Side-chain preferences of a minibinder against tRNA-specific adenosine deaminase

A tryptophan on a beta strand is the landmark of this site on bacterial tRNA-specific adenosine deaminase. Beside it lie a short polar loop, a second strand, and a helix bearing both glutamates and hydrophobic side chains.

Target sequence: MKKGVAEPERGGEIPSRSPDSGTKEDERWMEIALEEARLAAAEGEVPVGAVLLWQNSVIARSHNQPIARHDPTAHAEILAIREASEIMKNYRLTGMTLYVTLEPCIMCAGAILQARLARLVYGAGDPKGGAVSSVYRVLQDSRLNHAVEVTGNVLSAPCAEILSGFFQEKRITSGTPNG

Starting minibinder, 74 residues: NDEEERLIEEIREALRERLAARRRAARRRGEDAEKVESTYKDVRHAVFGVLLENGALDSELPNRLEEKFVREIQ

Structure prediction before any mutation:
């Protein structure tokens, strides 16, 4: 029976992709990205981490460093893409998968396209700056000459918690805990 | 004792050269070159670089060789 009730379909619900495909392996790689995020936090940087895979191998891993590098573009994604490009001696990183703990901003989404990455996996969404599924949907435009497979919400709770914990700690160390 | 042993020796040499280059850069900046040690990033560069140059890059070998050299740099 199609449940016997024609109304209970929640009209706008899109059938999700299979929840079983790749999720456990994605979580293992996102844990490595979280390790990088923790390094960023320890350095006083907003804790975002990234891991770039070539097949089953980590070719690059990095974390957010705009303060340390005096560089507003020194996001985890950009630094990982640059490192992989140096290693491969190529700016095209075809077939690679990027794991990042926070939904990419518009700059990083553009870098993902320019690098020709095959897949993006992100942890927490970013309602204020995310360019993949929040503020913008840059990677879903069919007019683009390159398609990126996107998976979100992989370990989203730990990825969000490291950010909120970081900002809570900053309030405490500033001596003005505002409830 | 085969092609993998040859690759291991090339990676070891690549790691030594990377460390030497980083130490030269530290001296140019007036920093203590003796405090410069090999990092996990140096291992990835050496492993992938040597495997790429030799046409030996595949889905398993980088992980195995990285684990080996990470243990060696302590």

All structures and binding effects described here are computed predictions, not measurements. Each mutant is made from and compared with the template, meaning the best design so far. Mutations are always in the binder, and target residues are labelled as such.

1. Leu52Lys puts a charge in helix 2, where the leucine rests against target Met88. If this mutation is made, binding is predicted to suffer. The mutant cannot be placed reliably on the target, probably because lysine is a poor partner for a nonpolar methionine.

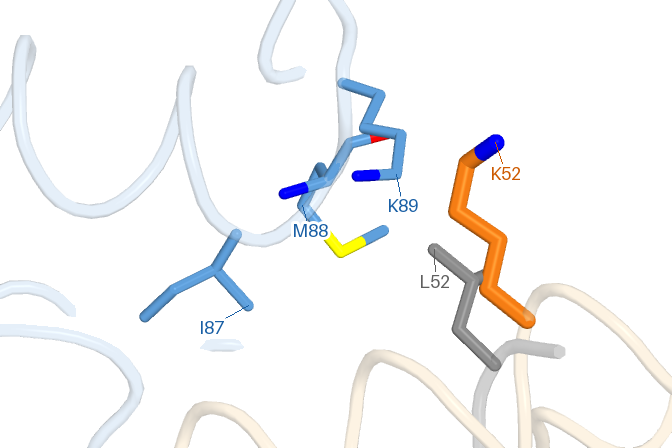
Leu52Lys, with the old side chain in gray, the new one in orange, and target Ile87, Met88 and Lys89 in blue. Each close-up shows one of several predicted models, with close polar atoms joined by dashes; the text follows the consensus of the predictions, so the two can differ.

2. Ser59Met enlarges a helix 3 residue that touches target Gln55 and hydrogen-bonds to it through its own backbone. In silico, this should lower affinity. No dependable binding geometry emerges, which suggests that methionine is too long to fit beside the target loop.

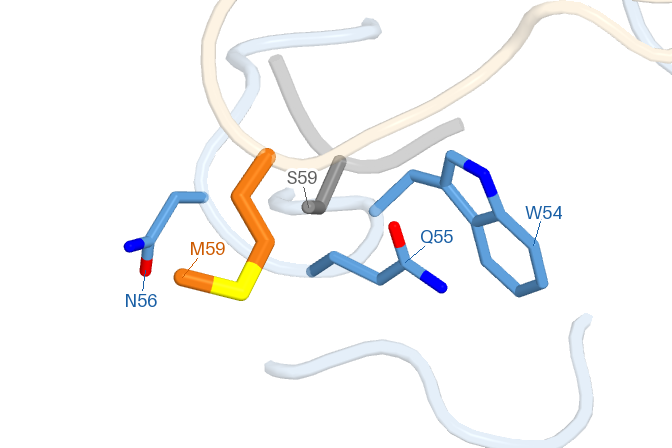
Ser59Met beside target Trp54, Gln55 and Asn56.

3. Gly49Ser adds a small side chain at a helix 2 position with no lasting target contact. The mutant is predicted to associate about as readily as the template and is not kept. The serine only grazes target Ile87, apparently too lightly to matter.

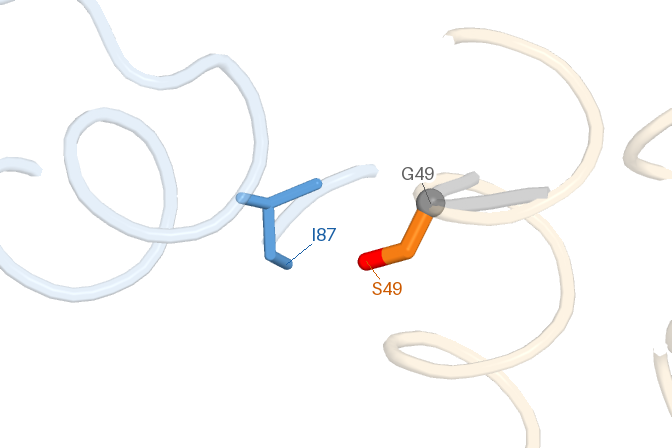
Gly49Ser near target Ile87.

4. Pro62Val replaces a helix 3 proline that lies against target Ser57. The predicted outcome for target engagement is a large improvement, and this mutant becomes the template. Valine keeps that contact, while binder Ser59 gains packing against target Trp54 and loses its backbone hydrogen bond to target Gln55. Valine offers similar bulk without proline's backbone constraint, which may let the helix settle better.

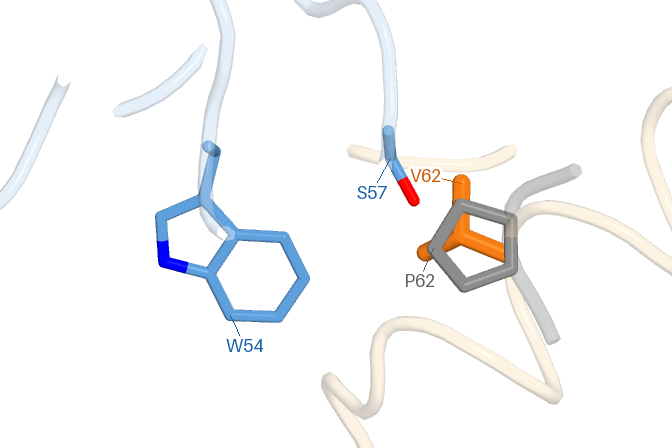
Pro62Val with target Trp54 and Ser57.

5. His45Phe changes a helix 2 ring that hydrogen-bonds to target Glu83 and leans on target Glu86 and Ile87. The mutant is expected to bind about as strongly, so histidine stays. Phenylalanine packs against these same residues without the hydrogen bond, and binder Lys41 gains a salt bridge to target Glu83. The gains and the loss plausibly cancel.

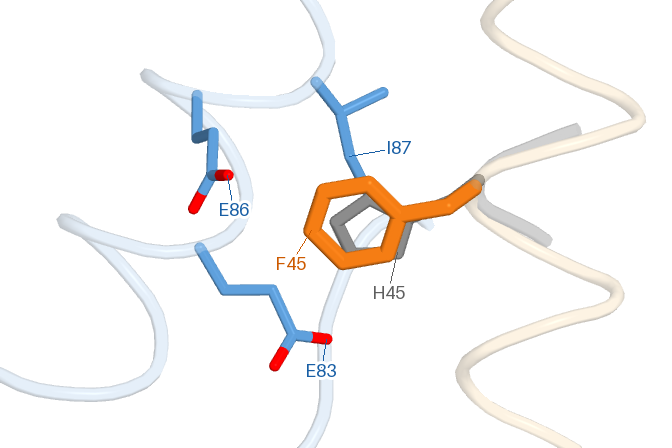
His45Phe with target Glu83, Glu86 and Ile87.

6. Lys41Arg keeps the positive charge of a helix 2 residue that touches target Glu83. Per the model, binding moves sharply downward. The mutant's position on the target is uncertain, so contacts offer no explanation, though the broader guanidinium group may fit poorly here.

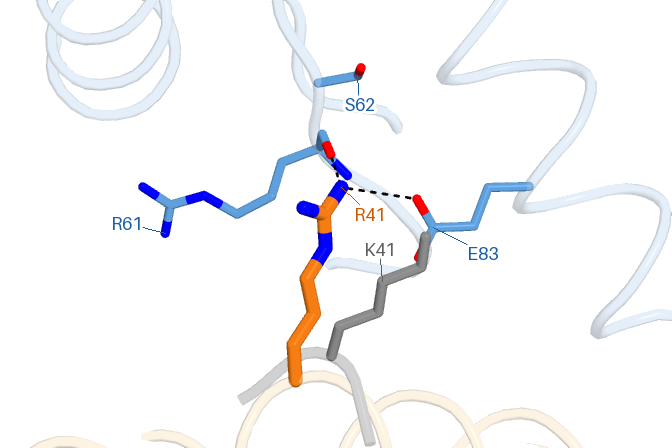
Lys41Arg with target Arg61, Ser62 and Glu83.

7. Phe48Gln substitutes an amide for the helix 2 ring that spans target Trp54, Val58, Ile59 and Ile87. If this mutation is made, predicted binding is severely compromised. No convincing complex results, probably because glutamine cannot cover the hydrophobic patch between the target's strands and helix.

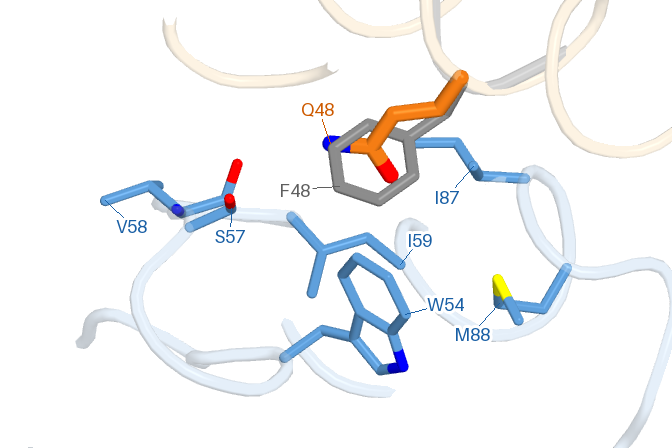
Phe48Gln laid onto the template's pose, among target Trp54, Val58, Ile59 and Ile87.

8. Leu65Gly removes a helix 3 side chain that has no regular contact with the target. In silico, this should lower affinity greatly. Glycine makes no contact either, but binder Asn63 loses its hydrogen bond to the backbone of target Asn56. A flexible glycine likely loosens the helix that presents this asparagine.

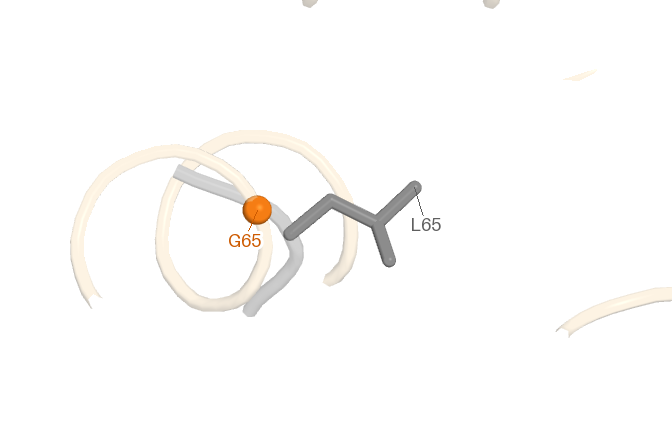
Leu65Gly, with no target residue close enough to draw.

9. Ser59Leu puts a branched hydrophobe in place of the serine, which now touches target Trp54 and makes a backbone hydrogen bond to target Ser57. The mutant is predicted to associate far less readily than the template. As with methionine, no trustworthy placement is found, again suggesting that this spot suits a small polar residue.

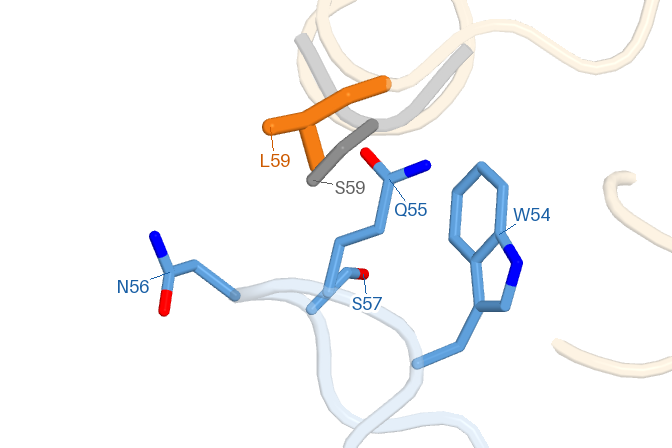
Ser59Leu beside target Trp54, Gln55, Asn56 and Ser57.

10. Asp58Phe makes an aromatic of a loop residue that just brushes target Trp54. The computed outcome for engagement is a loss. The ring also only brushes the tryptophan. Binder Arg44 gains contact with target Val58, but binder Ser59 and Val62 lose their backbone hydrogen bond and packing, respectively, with target Ser57, and binder Asn63 loses its bond to target Asn56. The aspartate may help position the start of helix 3.

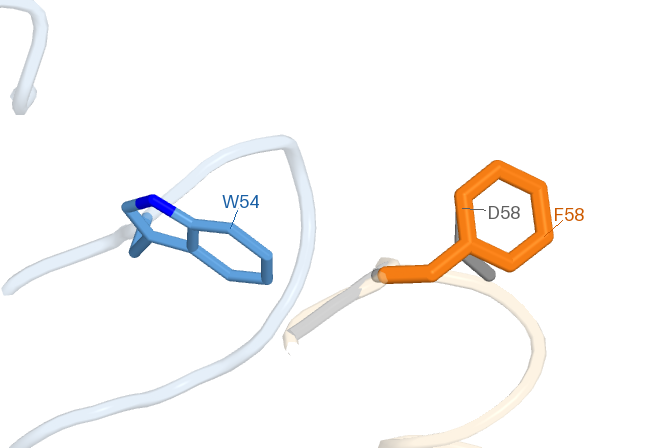
Asp58Phe near target Trp54.

11. Lys35Glu reverses the charge of a loop residue with no persistent target contact. The mutant is expected to bind less strongly. Glutamate is likewise out of contact, so the interface does not explain the result.

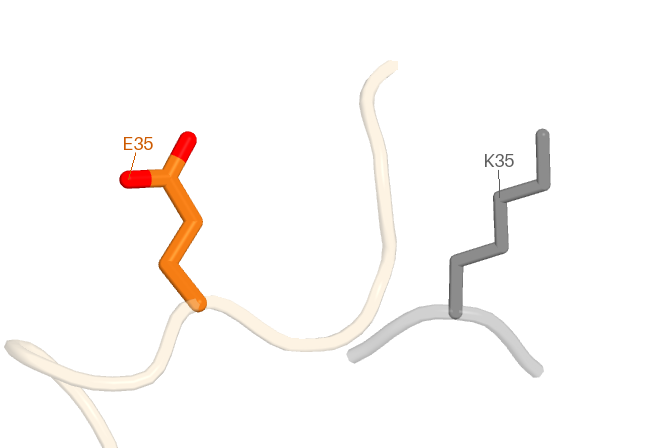
Lys35Glu, with the old binder laid onto the new pose and no target residue near enough to show.

12. His45Arg puts a long cation in place of the ring that meets target Glu83, Glu86 and Ile87. Per the model, binding moves steeply downward. Despite the nearby glutamates, the mutant has no well-defined bound position. Since phenylalanine is tolerated, a compact ring seems to matter more here than complementary charge.

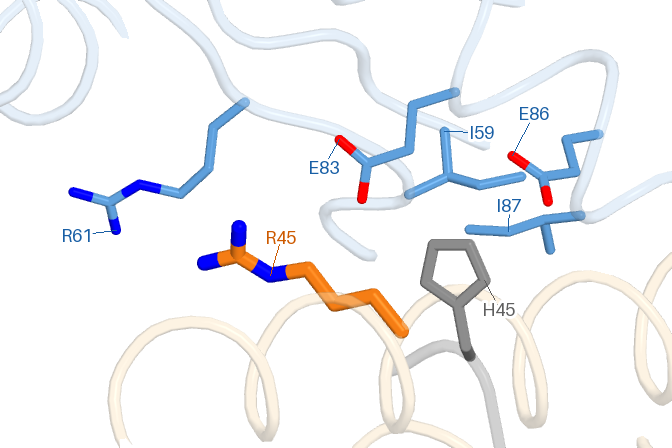
His45Arg laid onto the template's pose, with target Ile59, Arg61, Glu83, Glu86 and Ile87.

13. Leu57Arg charges a loop residue nestled against target Trp54 and Met88. If this mutation is made, binding is predicted to be much weaker. Arginine gives up both contacts and makes a backbone hydrogen bond to target Gln55, as does binder Ser59. Binder Phe48 gains contact with target Ser57, and binder Leu52 with target Trp54, but these additions apparently cannot replace the leucine's hydrophobic fit.

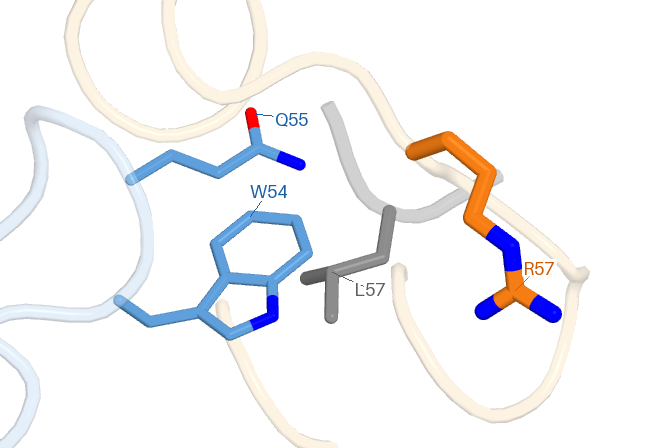
Leu57Arg with target Trp54 and Gln55, the old binder laid onto the new pose.

14. Tyr40Asp swaps an aromatic for a small acid at a helix 2 position without sustained target contact. In silico, this should raise affinity, and the mutant becomes the template, retaining Pro62Val. Aspartate does not engage the target either, so direct contacts leave the gain unexplained.

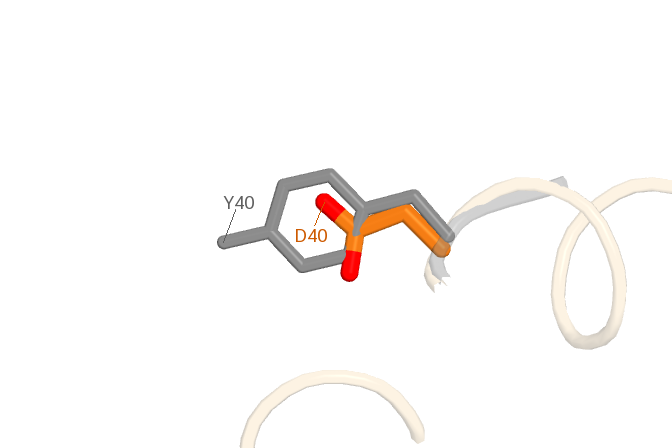
Tyr40Asp, with no target residue within drawing range.

15. Glu66Leu removes a charge from a helix 3 residue that skims target Val58. The mutant is predicted to associate about as readily as the template and is set aside. Leucine lightly touches target Ser57 and Val58, and binder Val62 reaches target Trp54. Meanwhile binder Leu57 leaves target Met88, and binder Ser59 loses both its contact with target Trp54 and its hydrogen bond to target Asn56. The contacts seem to shift without net benefit.

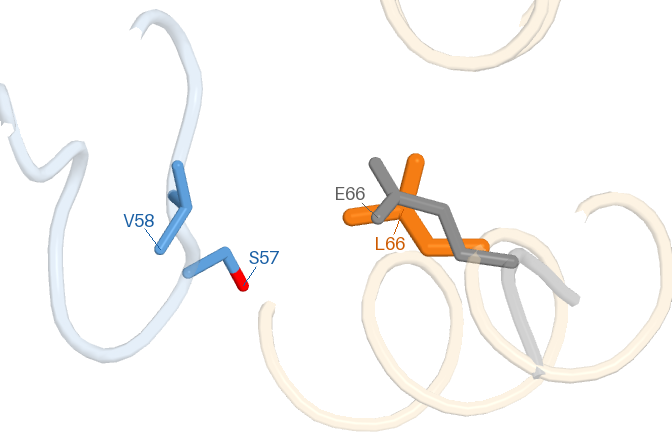
Glu66Leu near target Ser57 and Val58.

16. Phe48Asp puts a short acid where the ring covers target Trp54, Val58, Ile59 and Ile87. The modelled outcome for engagement is a large loss. As with glutamine, no reliable complex forms in the prediction. Losing the ring probably uncovers the patch, and burying a carboxylate there would add a further cost.

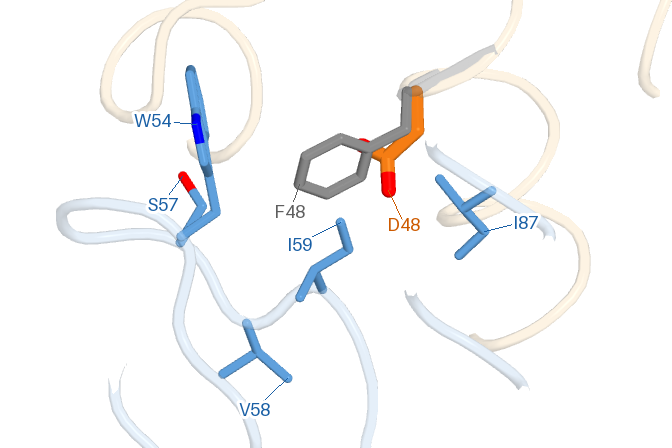
Phe48Asp laid onto the template's pose, among target Trp54, Ser57, Val58, Ile59 and Ile87.

17. Val62Ala trims the helix 3 side chain resting on target Ser57. The mutant is expected to bind less strongly. Alanine hardly reaches that serine, binder His45 loses its hydrogen bond to target Glu83, and binder Phe48 slips off target Val58. Alanine favors helices, so valine's advantage over it probably comes from its bulk.

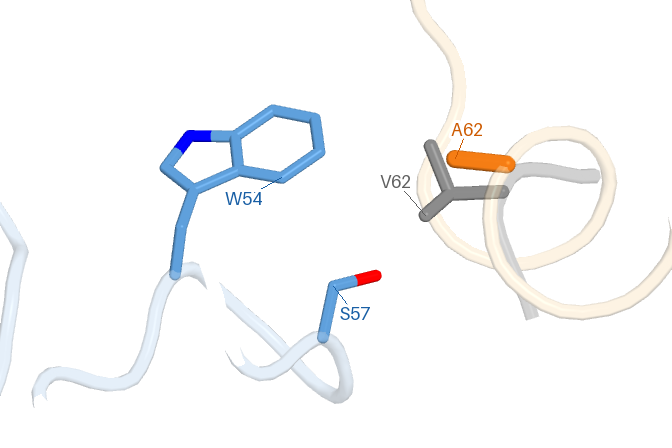
Val62Ala with target Trp54 and Ser57.

The best design overall is Tyr40Asp + Pro62Val, which has a confidently modelled interface and is predicted to bind far better than the start.

Final sequence: NDEEERLIEEIREALRERLAARRRAARRRGEDAEKVESTDKDVRHAVFGVLLENGALDSELVNRLEEKFVREIQ

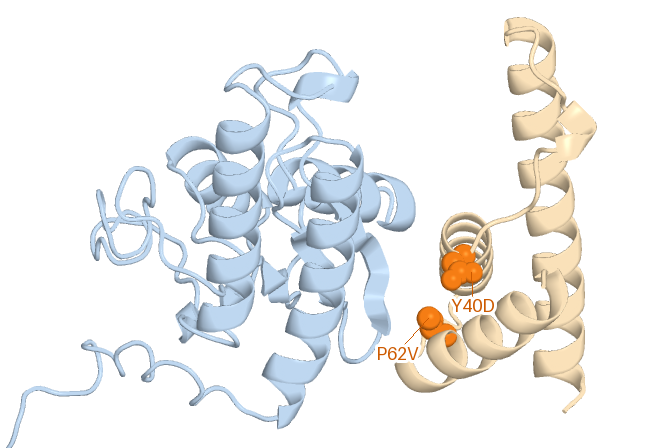
The final complex, with the target in pale blue, the binder in pale orange, and the Tyr40Asp + Pro62Val side chains as orange spheres.

The predictions favor a binder with a hydrophobic center and a closely fitted polar edge. At the center, an aromatic Phe48 covers target Trp54, Val58, Ile59 and Ile87, while aliphatic Leu52 and Leu57 meet target Met88, the latter also touching target Trp54. Binder Arg44 forms a salt bridge with target Glu83 and hydrogen-bonds to the backbone of target Ile59, and binder Asn63 hydrogen-bonds to target Asn56 and Ser57, although no mutant tests either binder residue.

Around that center, the models prefer a ring at binder position 45, lysine over arginine at 41, a small serine at 59, and valine over proline or alanine at 62. At positions with little or no target contact, they favor Lys35, Asp40, Asp58 and Leu65 over the alternatives tried. They argue against polar or charged replacements at 48, 52 and 57, bulk at 59, glycine at 65, and arginine at 41 or 45 as a way to reach the target's glutamates.